Scientist: The target is a translation elongation factor-like protein, possibly just one domain of it, and the binder is an antibody Fv. Which site does it occupy?

Target sequence: MSEEIIGVVKTYFSKVGVAALEVTHGKISLGNTLKIKGHTTHFEMTVGSMQKDKQAILEAEIGDVIGIKVPERVRENDTVIKVTP

Starting Fv: VH: DVQLQESGPSLVKPSQTLSLTCSVTGDLRKNQIWSWIRKFPGNRLEYMGYVLRNGVTGYNPSLKSRISITRDTSKNQYYLDLNSVTTEDTATYYCANDLLDYWGQGTLVTVSA VL: DIVLTQSPATLSVTPGNSVSLSCRASQSVSLLYHWYQQKSHESPRLLIKYLSRRVSGIPSRFRGRGRGTRFRLSINSVETEDFGMYFCQQKDIDFATFGGGTKLEIK

Structure prediction before any mutation:
């Protein structure tokens, strides 16, 4: 099992439960396991869907800002970590 | 792995509320978003909506005025309420995870007088 | 707003022969198309995810492909265990949409 910091939360849309996050390292794909960590944030999730520019996508790369549905509130600057078995 | 099981009444009268429970077990660390889907007698599948662990929901617009999905995270139970049912709501109801790769067994609900 | 149209509605085949099931999307959108099998009295079973990726444990005789609005599931050398319903499915951040299904039955 390995963990790689891959991005940062940019904002959270509470009415729809969507986080906007920026990929700063590596890649993220549907089905990946993420951890999101911050002062008030600590959970894992599986990426079930991703959007970029209102389009559903399979994979996000460095520099992409994407929307994902998250099970709990996140906050700006929370760390996004990819977990690989 | 996660396991899901639907429970609730198998017969509901027209105009009443259909109420079902989805109980989930297993590795819930990364499965925290849950969906309801139904299959009509003609084998048509309809995605009904979802609930996040924090209670935020999204509903199929065709059901928006009648559907409510809620949760009790302390019991790992997720609930479907469908109001004002008609015979056209007769279907097998499934719960599933967000990716739709883990499904419950399904429960047939018949709406009949 | 995506409609998935599957054809044919029913496909009769003799075991050992190969078949191809079609799914067409009403508009060209994401690459997030999946195929499910559902046998009598069972829950849907995911076969192919993301157009062409077989789920672990799915036999290699099942193959998915597609481009644009047209998607196909091929089953080479159909076996008796393969008979049942097949659904294509698309999911975005908000919703899943299912095709109307193709019933694969013994000829």

Colleague: A surface of strands and loops. VH meets the target around Glu44, Thr46 and Lys69 to Glu72, while VL covers Leu30, Leu58 and the area near Gln51. Numbering runs sequentially along each chain, without an antibody scheme. All structures and binding effects here are computed, not measured, and may be mistaken.

Scientist: If the VH Ile33→Leu variant were built, would it beat the starting design?

Colleague: Probably not; it is predicted to fall far short. Ile33, in CDR-H1, rests against target Lys69 and Pro71, and with leucine no reliable complex emerges. Moving the side chain's branch may spoil a close fit.

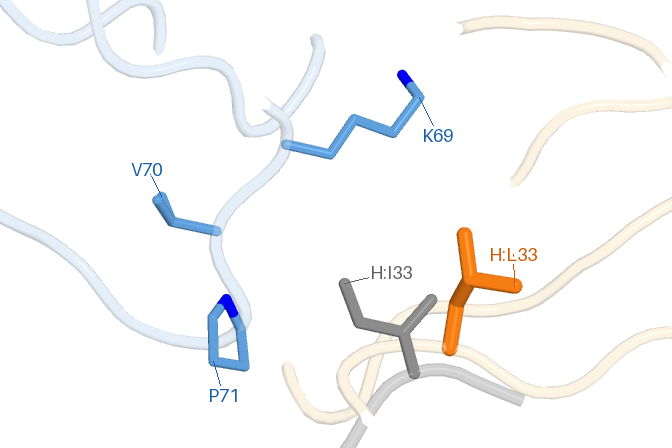
VH Ile33→Leu beside target Lys69, Val70 and Pro71, with the old side chain gray, the new one orange and target residues blue. Dashes in these pictures mark polar contacts in a single prediction; the description keeps to bonds found in a majority of the models.

Scientist: Does a variant with VL Asp92→Glu and Ile93→Leu retain less affinity?

Colleague: Yes, it is predicted to retain less. In CDR-L3, either acid at 92 only grazes the target. Leu93 keeps isoleucine's contacts with target Ser49, Gln51, Ile68 and Lys69 but loses Val18. That might matter, though the changes aren't separated. The starting design remains the incumbent, our best so far.

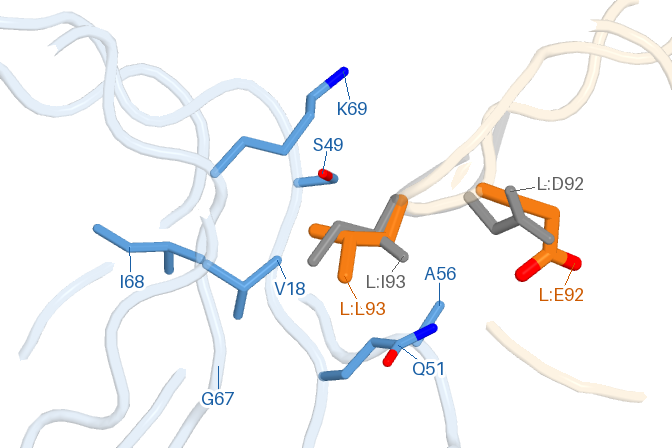
VL Asp92→Glu and Ile93→Leu with target Val18, Ser49, Gln51, Ala56 and Lys69.

Scientist: Would VH Lys30→Arg with VL Ile93→Asn make the binder better?

Colleague: Probably, yes; the prediction improves. Arg30, in CDR-H1, keeps lysine's packing on target Thr33 and backbone hydrogen bonding with Thr46, and adds a salt bridge to Glu44. Asn93 trades isoleucine's broad packing for a hydrogen bond and contact with target Gln51. Either could be responsible, and both enter the incumbent.

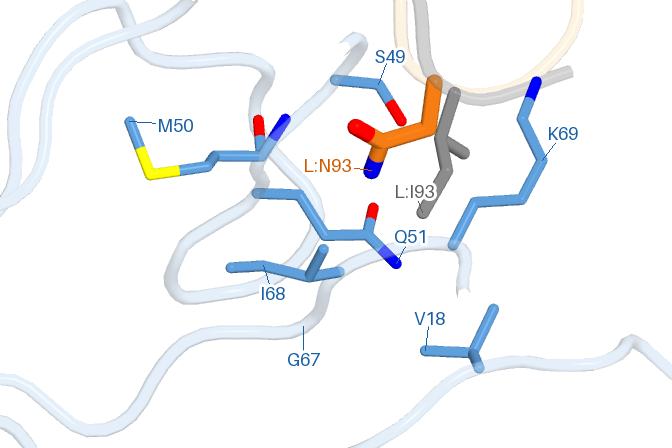
VL Ile93→Asn with target Val18, Ser49, Gln51, Ile68 and Lys69.

Scientist: Describe the binding consequence of VH Arg53→Tyr with VL Leu32→Tyr.

Colleague: Decline, and a large one in the prediction. Arg53, in CDR-H2, forms a salt bridge with target Glu72, and Leu32, in CDR-L1, lies against target Leu30 and Leu58. The variant has no dependable binding pose. Lost charge or a crowded hydrophobic patch could each explain that.

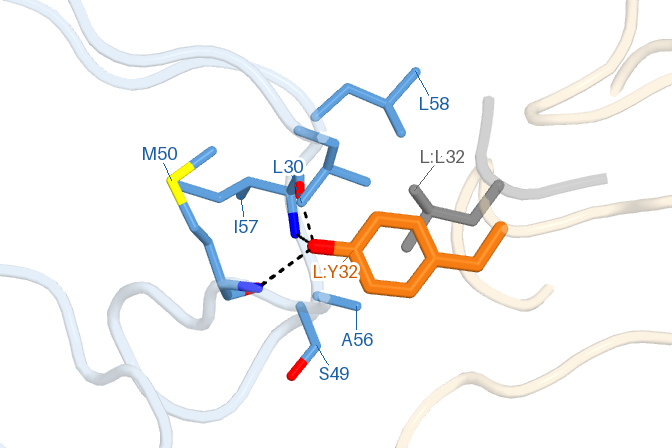
VL Leu32→Tyr near target Leu30, Ala56, Ile57 and Leu58.

Scientist: Is the variant with VH Arg53→Lys and VL Asn93→Leu a weaker or stronger partner?

Colleague: Weaker, the prediction suggests. Lys53 preserves the bridge to target Glu72 and adds packing there and on Pro71. Leu93 loses the hydrogen bond to target Gln51 but picks up Ser49, Ile68 and a backbone bond with Lys69. These contacts don't readily explain the decline.

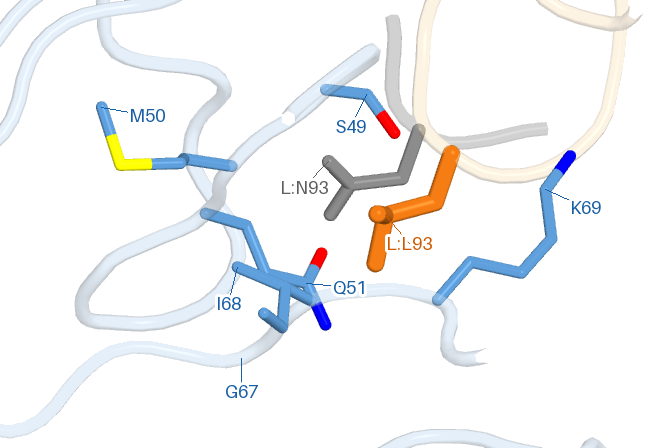
VL Asn93→Leu with target Ser49, Gln51, Ile68 and Lys69.

Scientist: Would the Fv bind better or worse after VL Ser30→Phe and Asn93→Gln?

Colleague: Much worse, as modelled. Ser30, in CDR-L1, only brushes target Ala56, while Asn93 bonds to Gln51. With both enlarged, the Fv cannot be placed with confidence. The ring may lack room, or the longer amide may miss its partner.

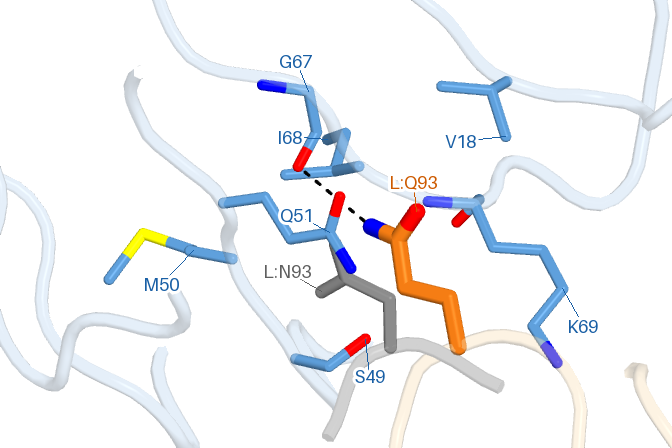
VL Asn93→Gln with target Ser49, Met50, Gln51 and Lys69.

Scientist: Suppose the VH Val56→Trp variant were made. Would it beat the incumbent?

Colleague: Probably not; it is expected to trail badly. Val56, in CDR-H2, sits against Val16 in a target loop, and tryptophan leaves no trustworthy pose. I infer that the space suits a compact side chain better than a bulky indole.

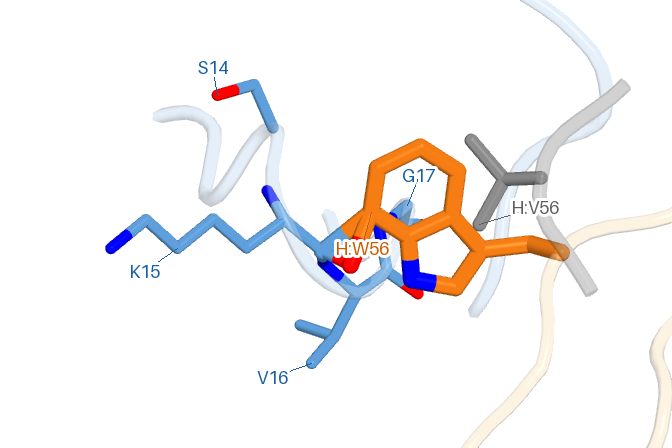
VH Val56→Trp beside target Ser14, Lys15, Val16 and Gly17.

Scientist: Does combining VH Arg29→Tyr and Ile33→Leu cost affinity?

Colleague: Yes, a great deal is predicted to go. Tyrosine cannot replace the salt bridge from Arg29 in CDR-H1 to target Glu44, and the binding mode becomes uncertain. But Leu33 has that effect alone, so this says little about Tyr29.

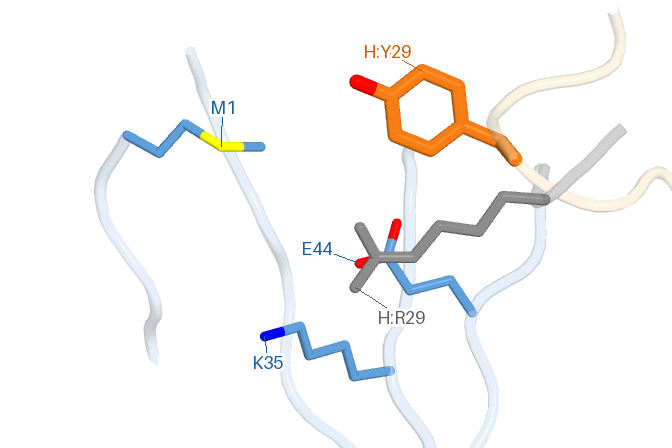
VH Arg29→Tyr near target Met1, Lys35 and Glu44, with the variant overlaid on the earlier design's pose.

Scientist: Would VH Leu52→Met with VL Lys91→Gln improve the binder?

Colleague: Probably, yes; it is predicted to bind better. Met52, in CDR-H2, covers target Gly17, Lys69 and Pro71, as leucine does. In CDR-L3, Lys91 puts a positive charge near target Lys69, whereas neutral Gln91 hydrogen-bonds to the backbone of target Gly48. Relieving repulsion is a plausible reason, but neither change is isolated.

Neighbors shift too. VH Asn54 engages target Pro71 more closely and releases Tyr12, while VH Val56 reaches target Gly17. VH Ile33 leaves target Pro71, and VH Arg53 loses its salt bridge. Both changes join the incumbent.

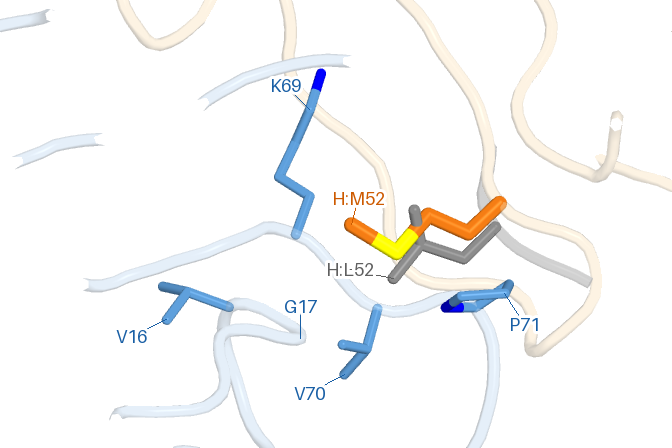
VH Leu52→Met against target Gly17, Lys69 and Pro71.

Scientist: What does VL Asn93→Asp do to binding?

Colleague: Decline, predicted to be steep. In the incumbent, Asn93 hydrogen-bonds to target Gln51 and the Lys54 backbone, and touches Ala56. Aspartate keeps only the packing on Gln51. It has much the same shape, so the likely trouble is a charge that is costly to shield from water, with no amide hydrogen to donate.

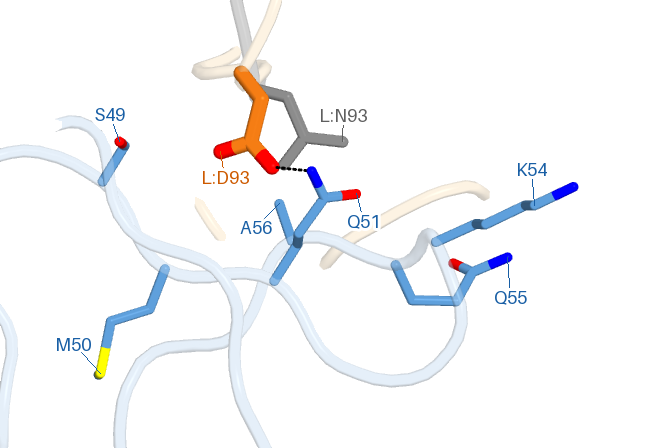
VL Asn93→Asp with target Gln51, Lys54 and Ala56.

Scientist: Is the VH Arg30→Gly variant a stronger partner or a weaker one?

Colleague: Far weaker, it appears from the prediction. Backbone bonding with target Thr46 survives, but the Thr33 packing and Glu44 salt bridge vanish. VH Gln32 also loses its bond to the backbone of target Glu44. The side chain seems to matter, and glycine may loosen the loop as well.

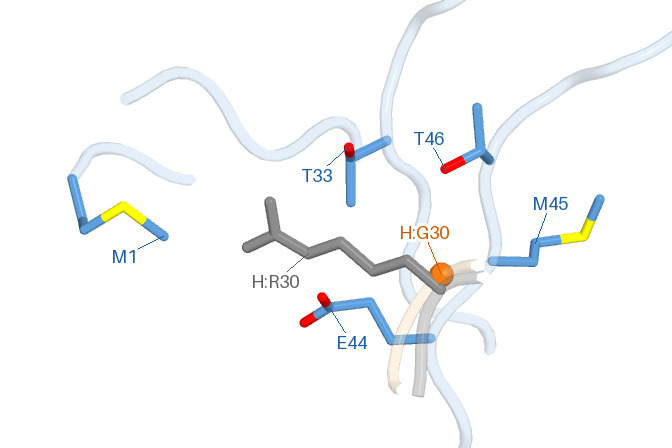
VH Arg30→Gly with target Thr33, Glu44 and Thr46.

Scientist: After VL Asn93→Phe, would it bind better or worse?

Colleague: Far better, as computed. Asparagine's hydrogen bonds go, but the ring settles against target Val18, Ser49, Met50, Gln51, Gly67, Ile68 and Lys69. It reaches Met50 and Gly67, which isoleucine and leucine miss. A broad, flat side chain apparently fills this surface well enough to outweigh the polar bonds. Phe93 enters the incumbent.

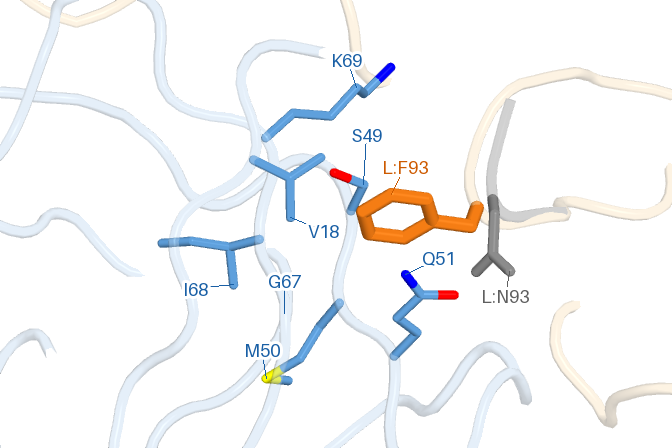
VL Asn93→Phe with target Val18, Ser49, Met50, Gln51, Gly67, Ile68 and Lys69.

Scientist: If built, would a variant with VH Tyr50→Asp and VL Leu32→Lys outdo the incumbent?

Colleague: Probably not; the prediction puts it far behind. Tyr50, in CDR-H2, leans on target Lys69, and Leu32 now lies on target Ala56, Ile57 and Leu58. No convincing complex forms with the replacements. Aspartate could in principle pair with Lys69, but both changes swap a packing surface for a charge, and either may be at fault.

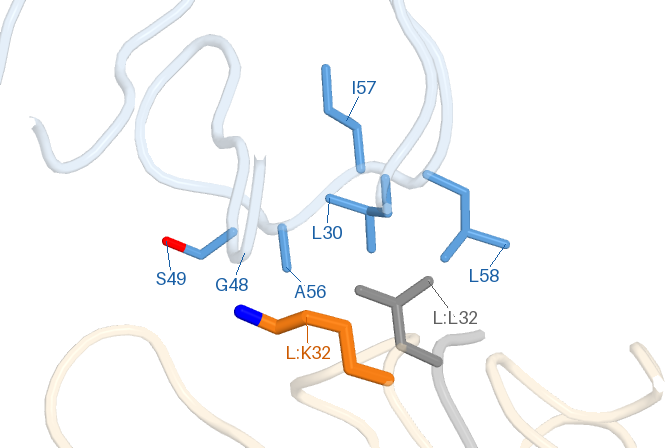
VL Leu32→Lys near target Leu30, Ala56, Ile57 and Leu58.

Scientist: Does the variant with VH Arg29→Lys and Arg53→Val hold less affinity?

Colleague: No, it is predicted to hold about the same. Lys29 keeps arginine's packing and salt bridge with target Glu44. At 53, both arginine and valine merely skim target Pro71, so by now there seems little to lose. The incumbent stays.

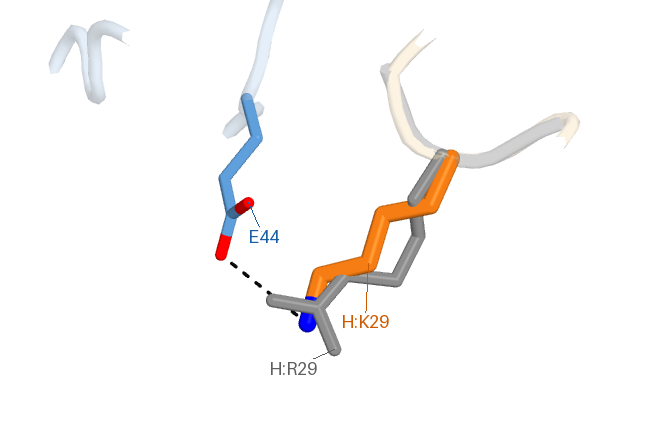
VH Arg29→Lys beside target Glu44.

Scientist: Would VL Phe93→Val make a better binder?

Colleague: Probably not; it looks worse in the prediction. Valine touches only target Gln51 and Ala56, abandoning the rest of the ring's footprint. Hydrophobicity alone seems insufficient without size and shape.

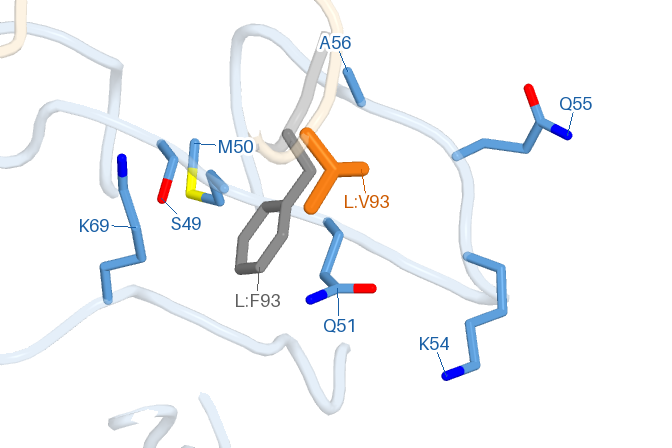
VL Phe93→Val with target Ser49, Met50, Gln51, Ala56 and Lys69.

Scientist: Which design comes out best overall?

Colleague: The one carrying VH Lys30→Arg and Leu52→Met with VL Lys91→Gln and Ile93→Phe. It is predicted to bind far better than the start, with a confidently modelled interface.

Final Fv: VH: DVQLQESGPSLVKPSQTLSLTCSVTGDLRRNQIWSWIRKFPGNRLEYMGYVMRNGVTGYNPSLKSRISITRDTSKNQYYLDLNSVTTEDTATYYCANDLLDYWGQGTLVTVSA VL: DIVLTQSPATLSVTPGNSVSLSCRASQSVSLLYHWYQQKSHESPRLLIKYLSRRVSGIPSRFRGRGRGTRFRLSINSVETEDFGMYFCQQQDFDFATFGGGTKLEIK

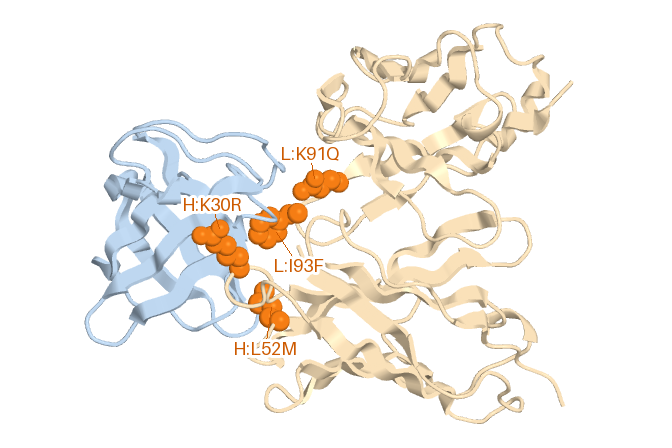
The whole final complex, with the target pale blue, the binder pale orange and side chains that differ from the start as orange spheres.

Scientist: So what does this target want from a binder?

Colleague: The predictions most clearly favor phenylalanine at VL 93, spread across the target from Val18 to Gln51 and Lys69. They also favor positive side chains facing target Glu44: arginine at VH 30, whose backbone pairs with Thr46, and apparently either arginine or lysine at VH 29.

Around target Lys69, the best model has VH Asp98 as a salt-bridge partner, VH Tyr50 and Met52 for packing, and neutral VL Gln91 nearby. VL Leu32 and Tyr50 cover the hydrophobic patch at target Leu58. Support for these is less direct, since none is changed alone. VH 53 seems tolerant once its salt bridge is gone.

The predictions favor keeping isoleucine at VH 33 and a compact valine at VH 56. They argue against leucine and tryptophan at those respective positions, glycine at VH 30, and aspartate or valine at VL 93.